User: The target is the C-terminal domain-containing protein of a Vibrio TetR/AcrR family transcriptional regulator: MALIYNPSISVEQQLADYLLQKLDFLYHDFGMPLAKMVIGEFIRAPELSEKYLHQLQNHDDKLEQWFADAIEDRKLKMQDPAQMSSMLMCLLNGNFMWPQLVANQEIPSRERRKQIIADIVQLFLDGYRCH

The starting binder is a nanobody, numbered sequentially along its chain: QVQLQESGGGLVQAGGSLRLSCKASGINFEDAITTWYRQAPGKERELVALIFIPEIASTVDSVKGRFTISRDNVQNTVYLEMNNLKPEDTAVYYCNAADLDDEKSYWGQGTQVTVSS

Predicted complex (target, then binder):
């Protein structure tokens, strides 16, 4: 899965498409049962999380580079790309990972995912878009 | 090109043991979360075991104490040691590797395990 900044496509569409692909991986390739087991192991043995923390955190090097490119293209405010990536991934995981892991909620339909992702991207860009 | 190949299945009597192997090319298991799944006839594929790092090697409750997952990074091979097998363990066993960096997963072709009563 690649994320390469394209100045010919809106930042809204690029982020929305990327986030939907991340959910496709989480729900259909990785799977919530596996996610639950992995996260459960780190909860039971938190000393392991320091060794593998960036894999558990909302860290995404491709997204960070995409933000850096969008800032260079003056589509987004000059802010820390790592912090922007963390903020966006927190919004995604709060809607699509944590409720399914800890509250046993069903995986939302792909149409519902698109709707929520559009709201997430709009909220995020209201804070970071250049005018 | 990523390929996973399972082996070691077969017919075994209840209480017996088998060791499944999954050998990879095109991906390093050390850099992936590797899982064993199984699918019995007419049922959905279900997670059996995972290994991410040596400290995170785990099995589902239904096989806990009987199955052990391990990895040999030199041979790029993941193993499922199955002991005290029961007829309900009868299934096709599949190896899966999830690459978190490219966010893609890969499946083997499966190996049949049949446990007679």

Where do they meet?

Model: The structures and binding changes here are a model's predictions, not observations. The site is mostly helical. The nanobody's CDR1, CDR2 and framework Leu47 cover a hydrophobic patch around target Leu34 and Met37, with CDR2 extending to Glu41, Leu48, Lys51 and Tyr52. CDR3 reaches target Met1, Lys22, Phe25 and Phe30.

User: What comes of editing the binder with threonine in place of Ile53 and isoleucine in place of Thr59?

Model: Predicted affinity holds steady, so the parent sequence, the best so far, stays. Threonine rests against target Tyr52 as isoleucine does, and position 59 only grazes target Met37 either way.

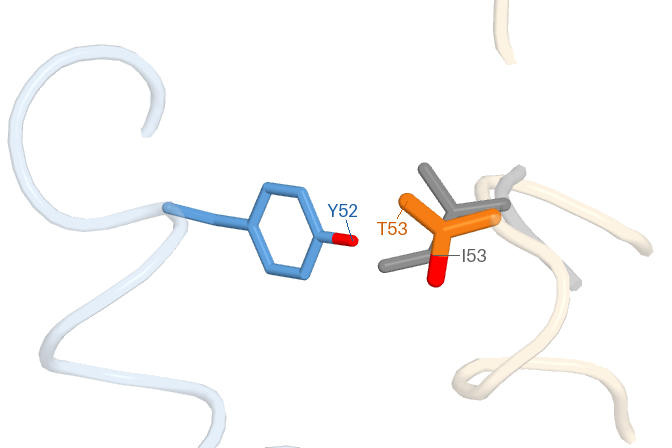
Threonine in place of Ile53 beside target Tyr52, with the old side chain gray, the new one orange and the target blue. Only one of the repeated predictions is pictured each time, with dashes for its possible hydrogen bonds; the description keeps to bonds found in a majority of the models.

User: And aspartate in place of Glu55, with isoleucine in place of Ala98?

Model: The calculation favors this candidate, which becomes the parent sequence. The shorter acid trades a salt bridge with target Lys51 for a hydrogen bond to Tyr52. In CDR3, Ile98 touches both target Phe25 and Phe30, where alanine reaches only Phe30, although binder Leu100 leaves Phe25. Better coverage of those rings may help, but either edit could be responsible.

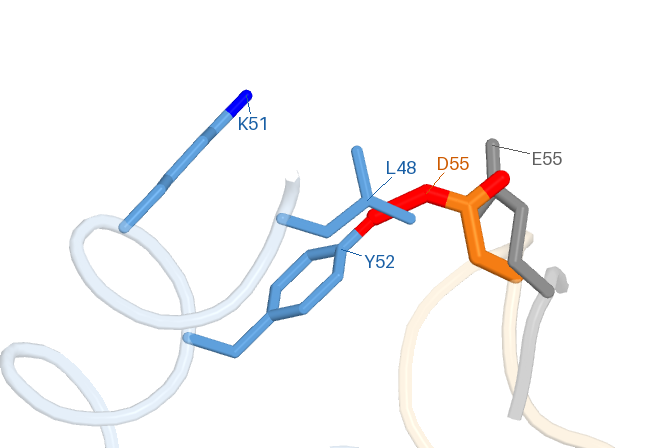
Aspartate in place of Glu55, with target Leu48, Lys51 and Tyr52.

User: How about methionine in place of Leu50 and histidine in place of Leu100?

Model: It scores level with the parent sequence and is set aside. Met50 adds target Val38 to leucine's contacts with Leu34 and Met37, while His100 draws back from target Gln55. These changes may be minor or may cancel.

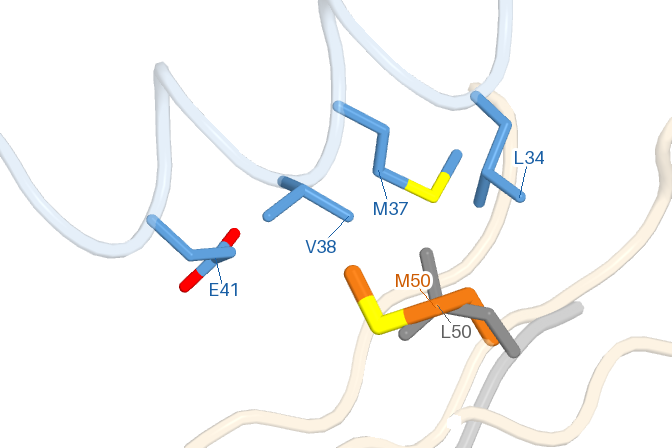
Methionine in place of Leu50, near target Leu34, Met37 and Val38.

User: Glycine in place of Ile53 and valine in place of Lys104?

Model: Predicted affinity rises, and both edits carry forward. Gly53 nearly loses touch with target Tyr52, and Val104, like lysine, hardly meets the target. The gains lie next door: binder Ile56 now leans on Tyr52, and binder Ser105 hydrogen-bonds to target Asp29. One or both edits may let the loops settle more closely.

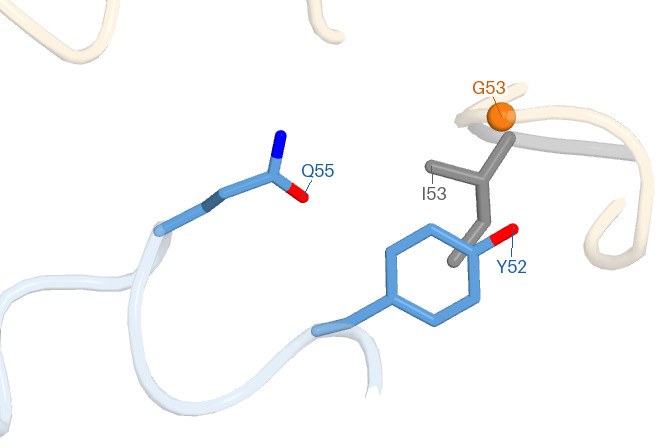
Glycine in place of Ile53, by target Tyr52 and Gln55.

User: What about methionine in place of Leu100 and isoleucine in place of Glu103?

Model: This candidate scores below the parent sequence and is dropped. Met100 keeps leucine's contact with target Leu56. Ile103 still touches target Met1 and Phe25 but cannot form glutamate's salt bridge with Lys22, and binder Ser105 lets go of target Asp29. The missing polar contacts are a plausible cause.

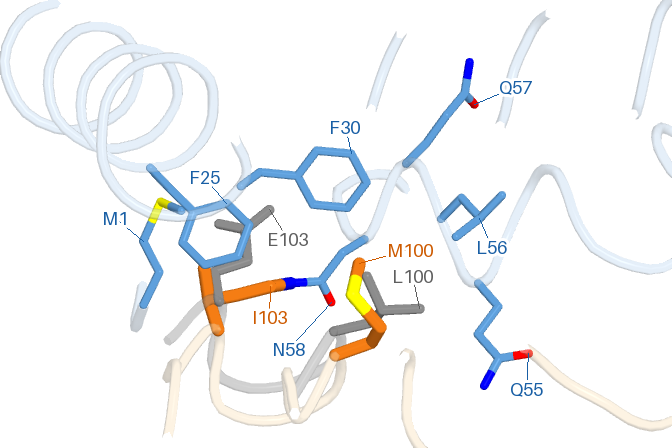
Isoleucine in place of Glu103 and methionine in place of Leu100, with target Met1, Phe25 and Leu56.

User: Tyrosine in place of Ile56, together with asparagine in place of Glu103?

Model: Predicted affinity falls sharply, and neither edit is kept. Binder Tyr56 leaves target Glu41 and Tyr52 to lie against Ala45 and Leu48, and binder Asp55 loses its bonds to Lys51 and Tyr52. The ring may fit poorly here. Neutral Asn103 also gives up the salt bridge to target Lys22, so both loops may contribute.

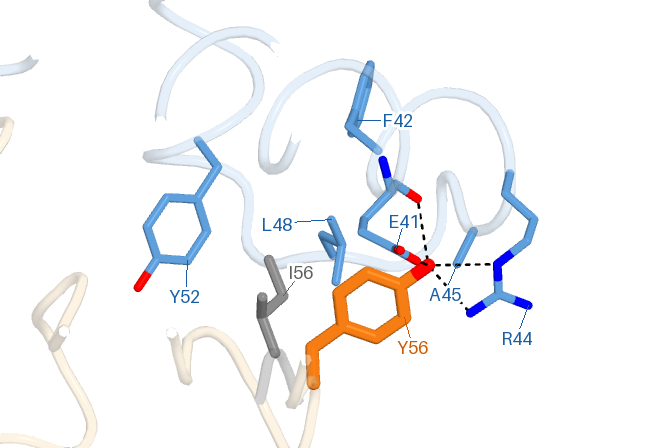
Tyrosine in place of Ile56, among target Glu41, Ala45, Leu48 and Tyr52.

User: Glutamate in place of Pro54 and leucine in place of Ile56?

Model: The pair scores above the parent sequence and replaces it. Where proline only brushes the target, Glu54 forms a salt bridge with Lys51 and a backbone hydrogen bond to Tyr52. Binder Leu56 retains target Glu41 and Tyr52 but leaves Leu48, while binder Ser58 and Val60 gain contact with target Met37. CDR2 seems better seated, though the credit cannot be divided.

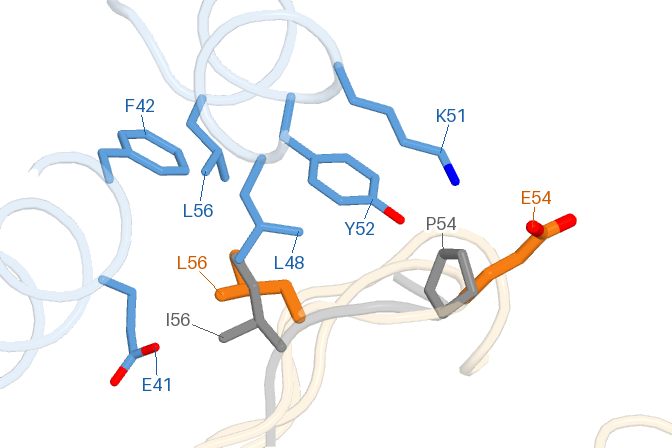
Leucine in place of Ile56 and glutamate in place of Pro54, with target Glu41, Lys51 and Tyr52.

User: What follows from glutamate in place of Asp102 and alanine in place of Ser105?

Model: The calculation has little preference, so the parent sequence stands. Position 102 bonds to target Met1 backbone to backbone, which glutamate preserves. Ala105 still touches target Asp29 but loses serine's hydrogen bonds, suggesting that they are dispensable.

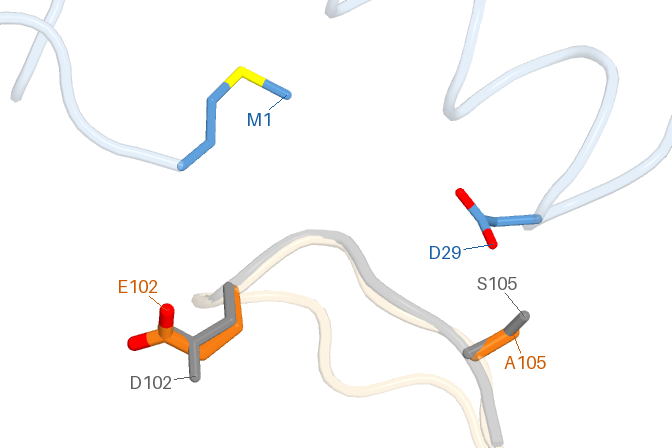
Alanine in place of Ser105 and glutamate in place of Asp102, with target Asp29 and Met1.

User: Leucine in place of Gly53 and serine in place of Asp55?

Model: These are disfavored by the calculation and discarded. Leu53 gains contact with target Lys51, but Ser55 lacks aspartate's salt bridge to that lysine and its hydrogen bonds to target Tyr52. Binder Glu54 loses its salt bridge too. Disrupting this polar cluster probably costs more than leucine adds.

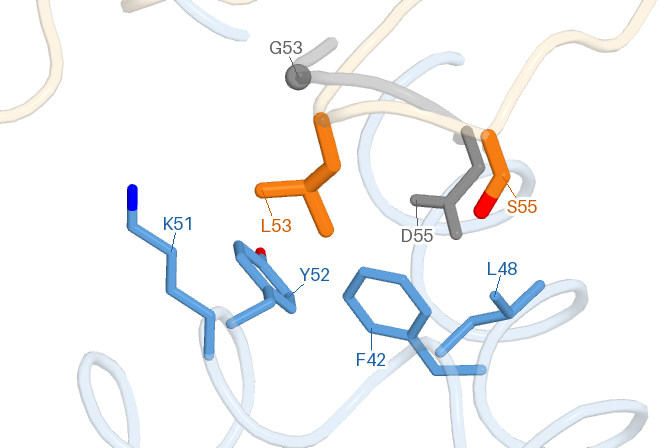
Serine in place of Asp55 and leucine in place of Gly53, near target Leu48, Lys51 and Tyr52.

User: Phenylalanine in place of Leu50, with methionine in place of Gly53?

Model: Predicted affinity is about the same, and the parent sequence remains. Phe50 extends its reach to target Val38 and Glu41, and Met53 lies against target Tyr52. However, binder Glu54 and Asp55 lose their backbone hydrogen bonds to that tyrosine, perhaps offsetting the added packing.

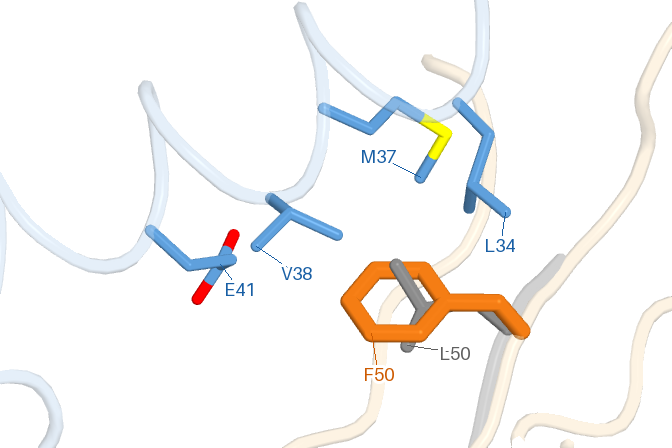
Phenylalanine in place of Leu50, with target Leu34, Met37, Val38 and Glu41.

User: Tyrosine in place of Leu50 and arginine in place of Glu54?

Model: This one scores on a par with the parent sequence and is not adopted. Tyr50 adds contact with target Val38. Arg54 forfeits the salt bridge to target Lys51 but keeps the backbone bond to Tyr52. Since even a charge reversal is tolerated in this pairing, that bridge appears nonessential.

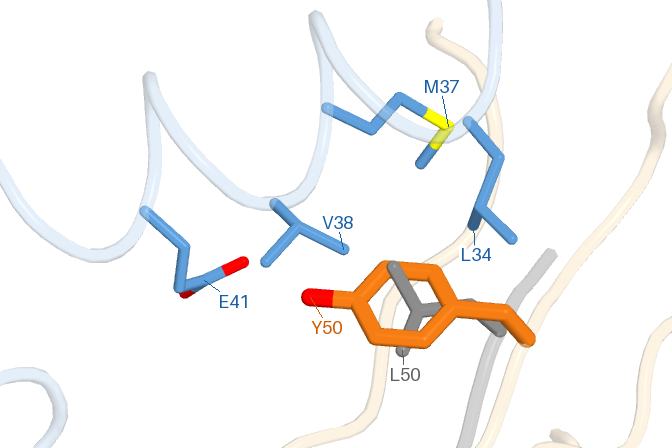
Tyrosine in place of Leu50, near target Leu34, Met37 and Val38.

User: Isoleucine in place of Thr35 and valine in place of Phe52?

Model: Predicted affinity falls, so the candidate is dropped. Ile35 meets target Leu34 as threonine does. The binder's Phe52 ring spans target Tyr52, Gln55 and Leu56, whereas valine only skims Tyr52. Losing that broad surface is the likelier cause.

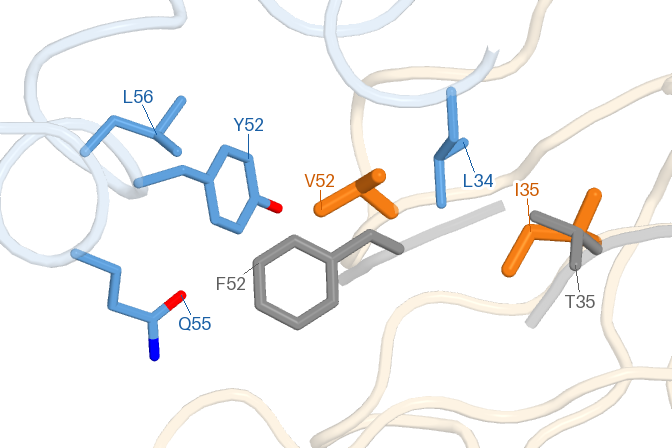
Valine in place of Phe52 and isoleucine in place of Thr35, with target Leu34, Tyr52, Gln55 and Leu56.

User: Alanine in place of Leu56 and tryptophan in place of Val104?

Model: The candidate scores far below the parent sequence and is set aside. Ala56 touches target Leu48 instead of Glu41 and Tyr52, while Trp104 makes little contact despite its size. The nanobody shifts position, taking its Ile33 and Phe52 off target Leu56. Alanine may be too small to brace CDR2, though tryptophan could also drive the movement.

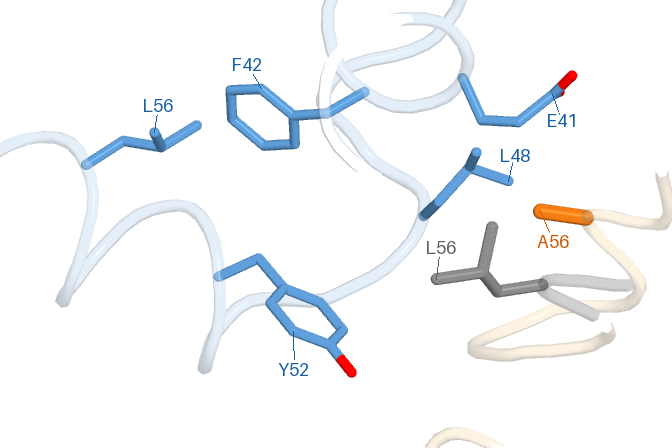
Alanine in place of Leu56, with target Glu41, Leu48 and Tyr52.

User: Glycine in place of Ser58, plus glutamate in place of Asp102?

Model: There is no real change in predicted affinity, and neither is retained. Gly58 gives up serine's hydrogen bond to target Glu41 and most of its contact with Met37. Glu102 loses the backbone bond to target Met1 this time. The contacts do not explain why this costs so little.

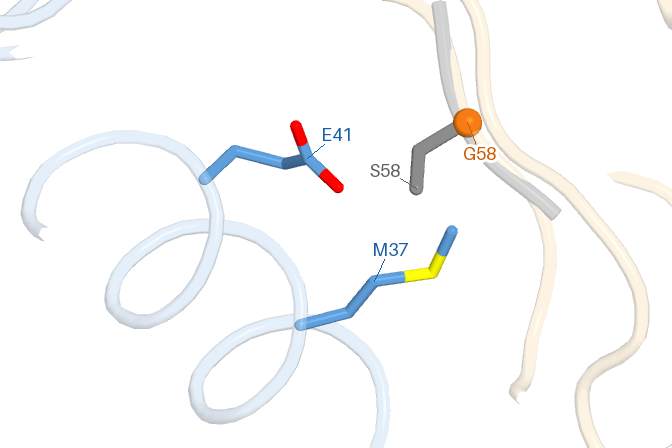
Glycine in place of Ser58, beside target Met37 and Glu41.

User: Valine in place of Leu56 and isoleucine in place of Leu100?

Model: The calculation disfavors them, leaving the parent sequence intact. Ile100 keeps the contact with target Leu56. Binder Val56 still meets target Glu41 and Tyr52 and adds Leu48, but binder Asp55 loses its backbone bond to Tyr52, and binder Phe52 leaves target Gln55. The shorter side chain may seat CDR2 less well.

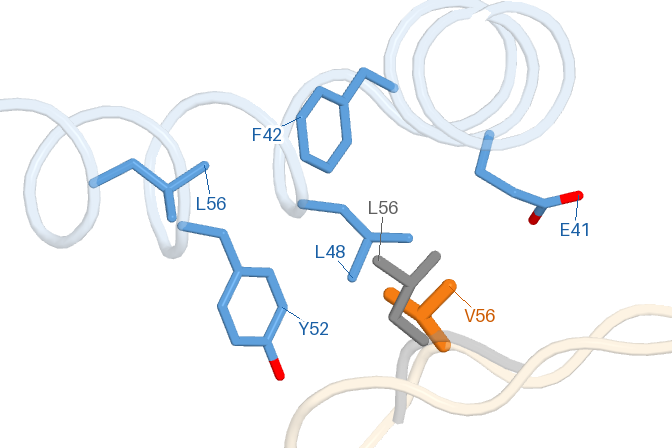
Valine in place of Leu56, among target Glu41, Leu48 and Tyr52.

User: Valine in place of Thr35 and asparagine in place of Asp102?

Model: Predicted affinity barely moves, so nothing carries forward. Valine, similar in shape to threonine, maintains the contact with target Leu34. Asn102 loses the backbone bond to target Met1, and binder Glu103 comes near the like-charged target Asp60, with no evident net penalty.

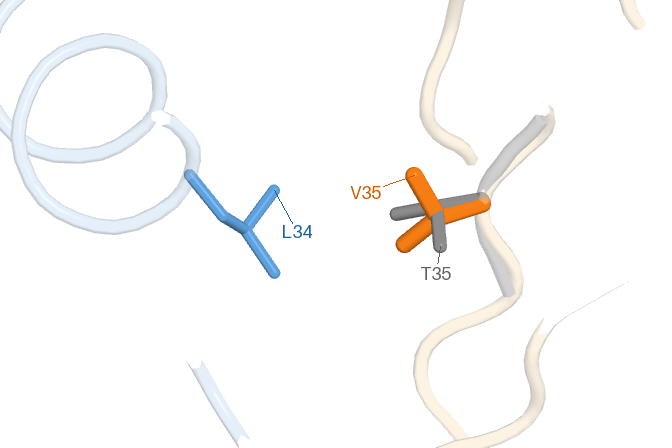
Valine in place of Thr35, against target Leu34.

User: Tryptophan in place of Gly53 and arginine in place of Ser105?

Model: This candidate is strongly disfavored by the calculation and discarded. Trp53 spreads over target Tyr52, Gln55 and Leu56, while binder Phe52 loses Gln55, Ile33 loses Leu56, and Glu54 loses its bridge to target Lys51. Arg105 bonds to the backbone of target Asp29 and Phe30 without forming a salt bridge. The new bulk may displace better contacts.

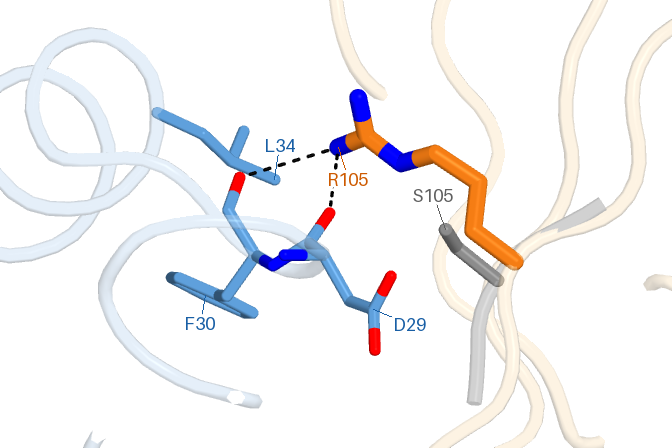
Arginine in place of Ser105, near target Asp29 and Phe30.

User: Isoleucine in place of Gly53 and lysine in place of Ser105?

Model: Predicted affinity falls steeply, and the parent sequence stays. Ile53 contacts target Phe42 and Tyr52, but binder Ile33 and Phe52 again lose target Leu56 and Gln55, respectively. Lys105 bonds to the backbone of target Asp29, also without a salt bridge. Because methionine is tolerated at 53, long basic residues at 105 are suspect, although neither is tested alone.

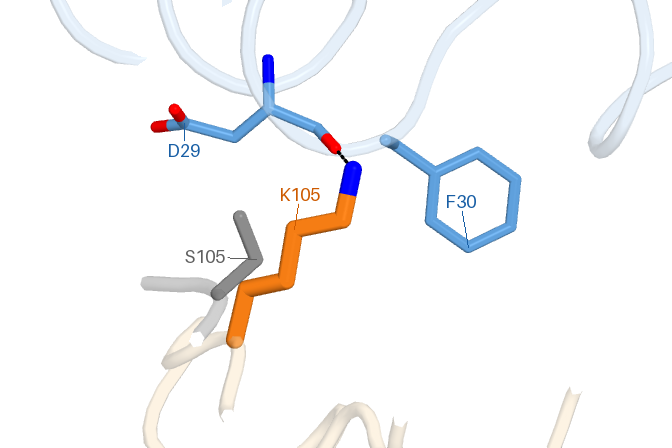
Lysine in place of Ser105, near target Asp29 and Phe30.

User: Which design is best overall?

Model: The parent sequence carrying Gly53, Glu54, Asp55, Leu56, Ile98 and Val104, which scores far above the start and has a confidently predicted interface: QVQLQESGGGLVQAGGSLRLSCKASGINFEDAITTWYRQAPGKERELVALIFGEDLASTVDSVKGRFTISRDNVQNTVYLEMNNLKPEDTAVYYCNAIDLDDEVSYWGQGTQVTVSS

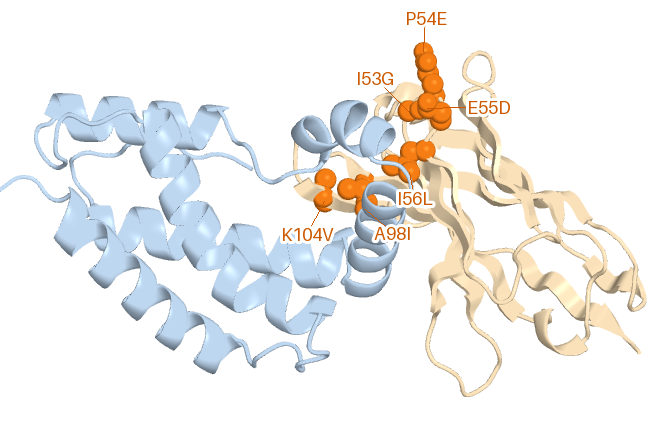
The final complex, with the target pale blue, the binder pale orange and the side chains that differ from the start as orange spheres.

User: What does this target want from a binder?

Model: The predictions favor hydrophobic coverage flanked by acidic side chains, though paired edits make each position's role an inference. In CDR2, they favor binder Phe52 across target Tyr52, Gln55 and Leu56, a leucine-sized residue at 56 against Glu41 and Tyr52, and Asp55 engaging Lys51 and Tyr52. In CDR3, they favor Ile98 on target Phe25 and Phe30, and Glu103 near Lys22. Binder Ile33, Leu47 and Leu50 cover the patch from target Phe30 to Met37.

Binder positions 35, 50, 54, 58 and 102 tolerate some variety, but extra bulk at 50 brings no net predicted gain. Glycine suffices at 53, and serine or alanine at 105. The calculation disfavors candidates that shrink binder Phe52, remove the charge at 55 or 103, put alanine, valine or tyrosine at 56, or combine a bulky residue at 53 with a long basic one at 105.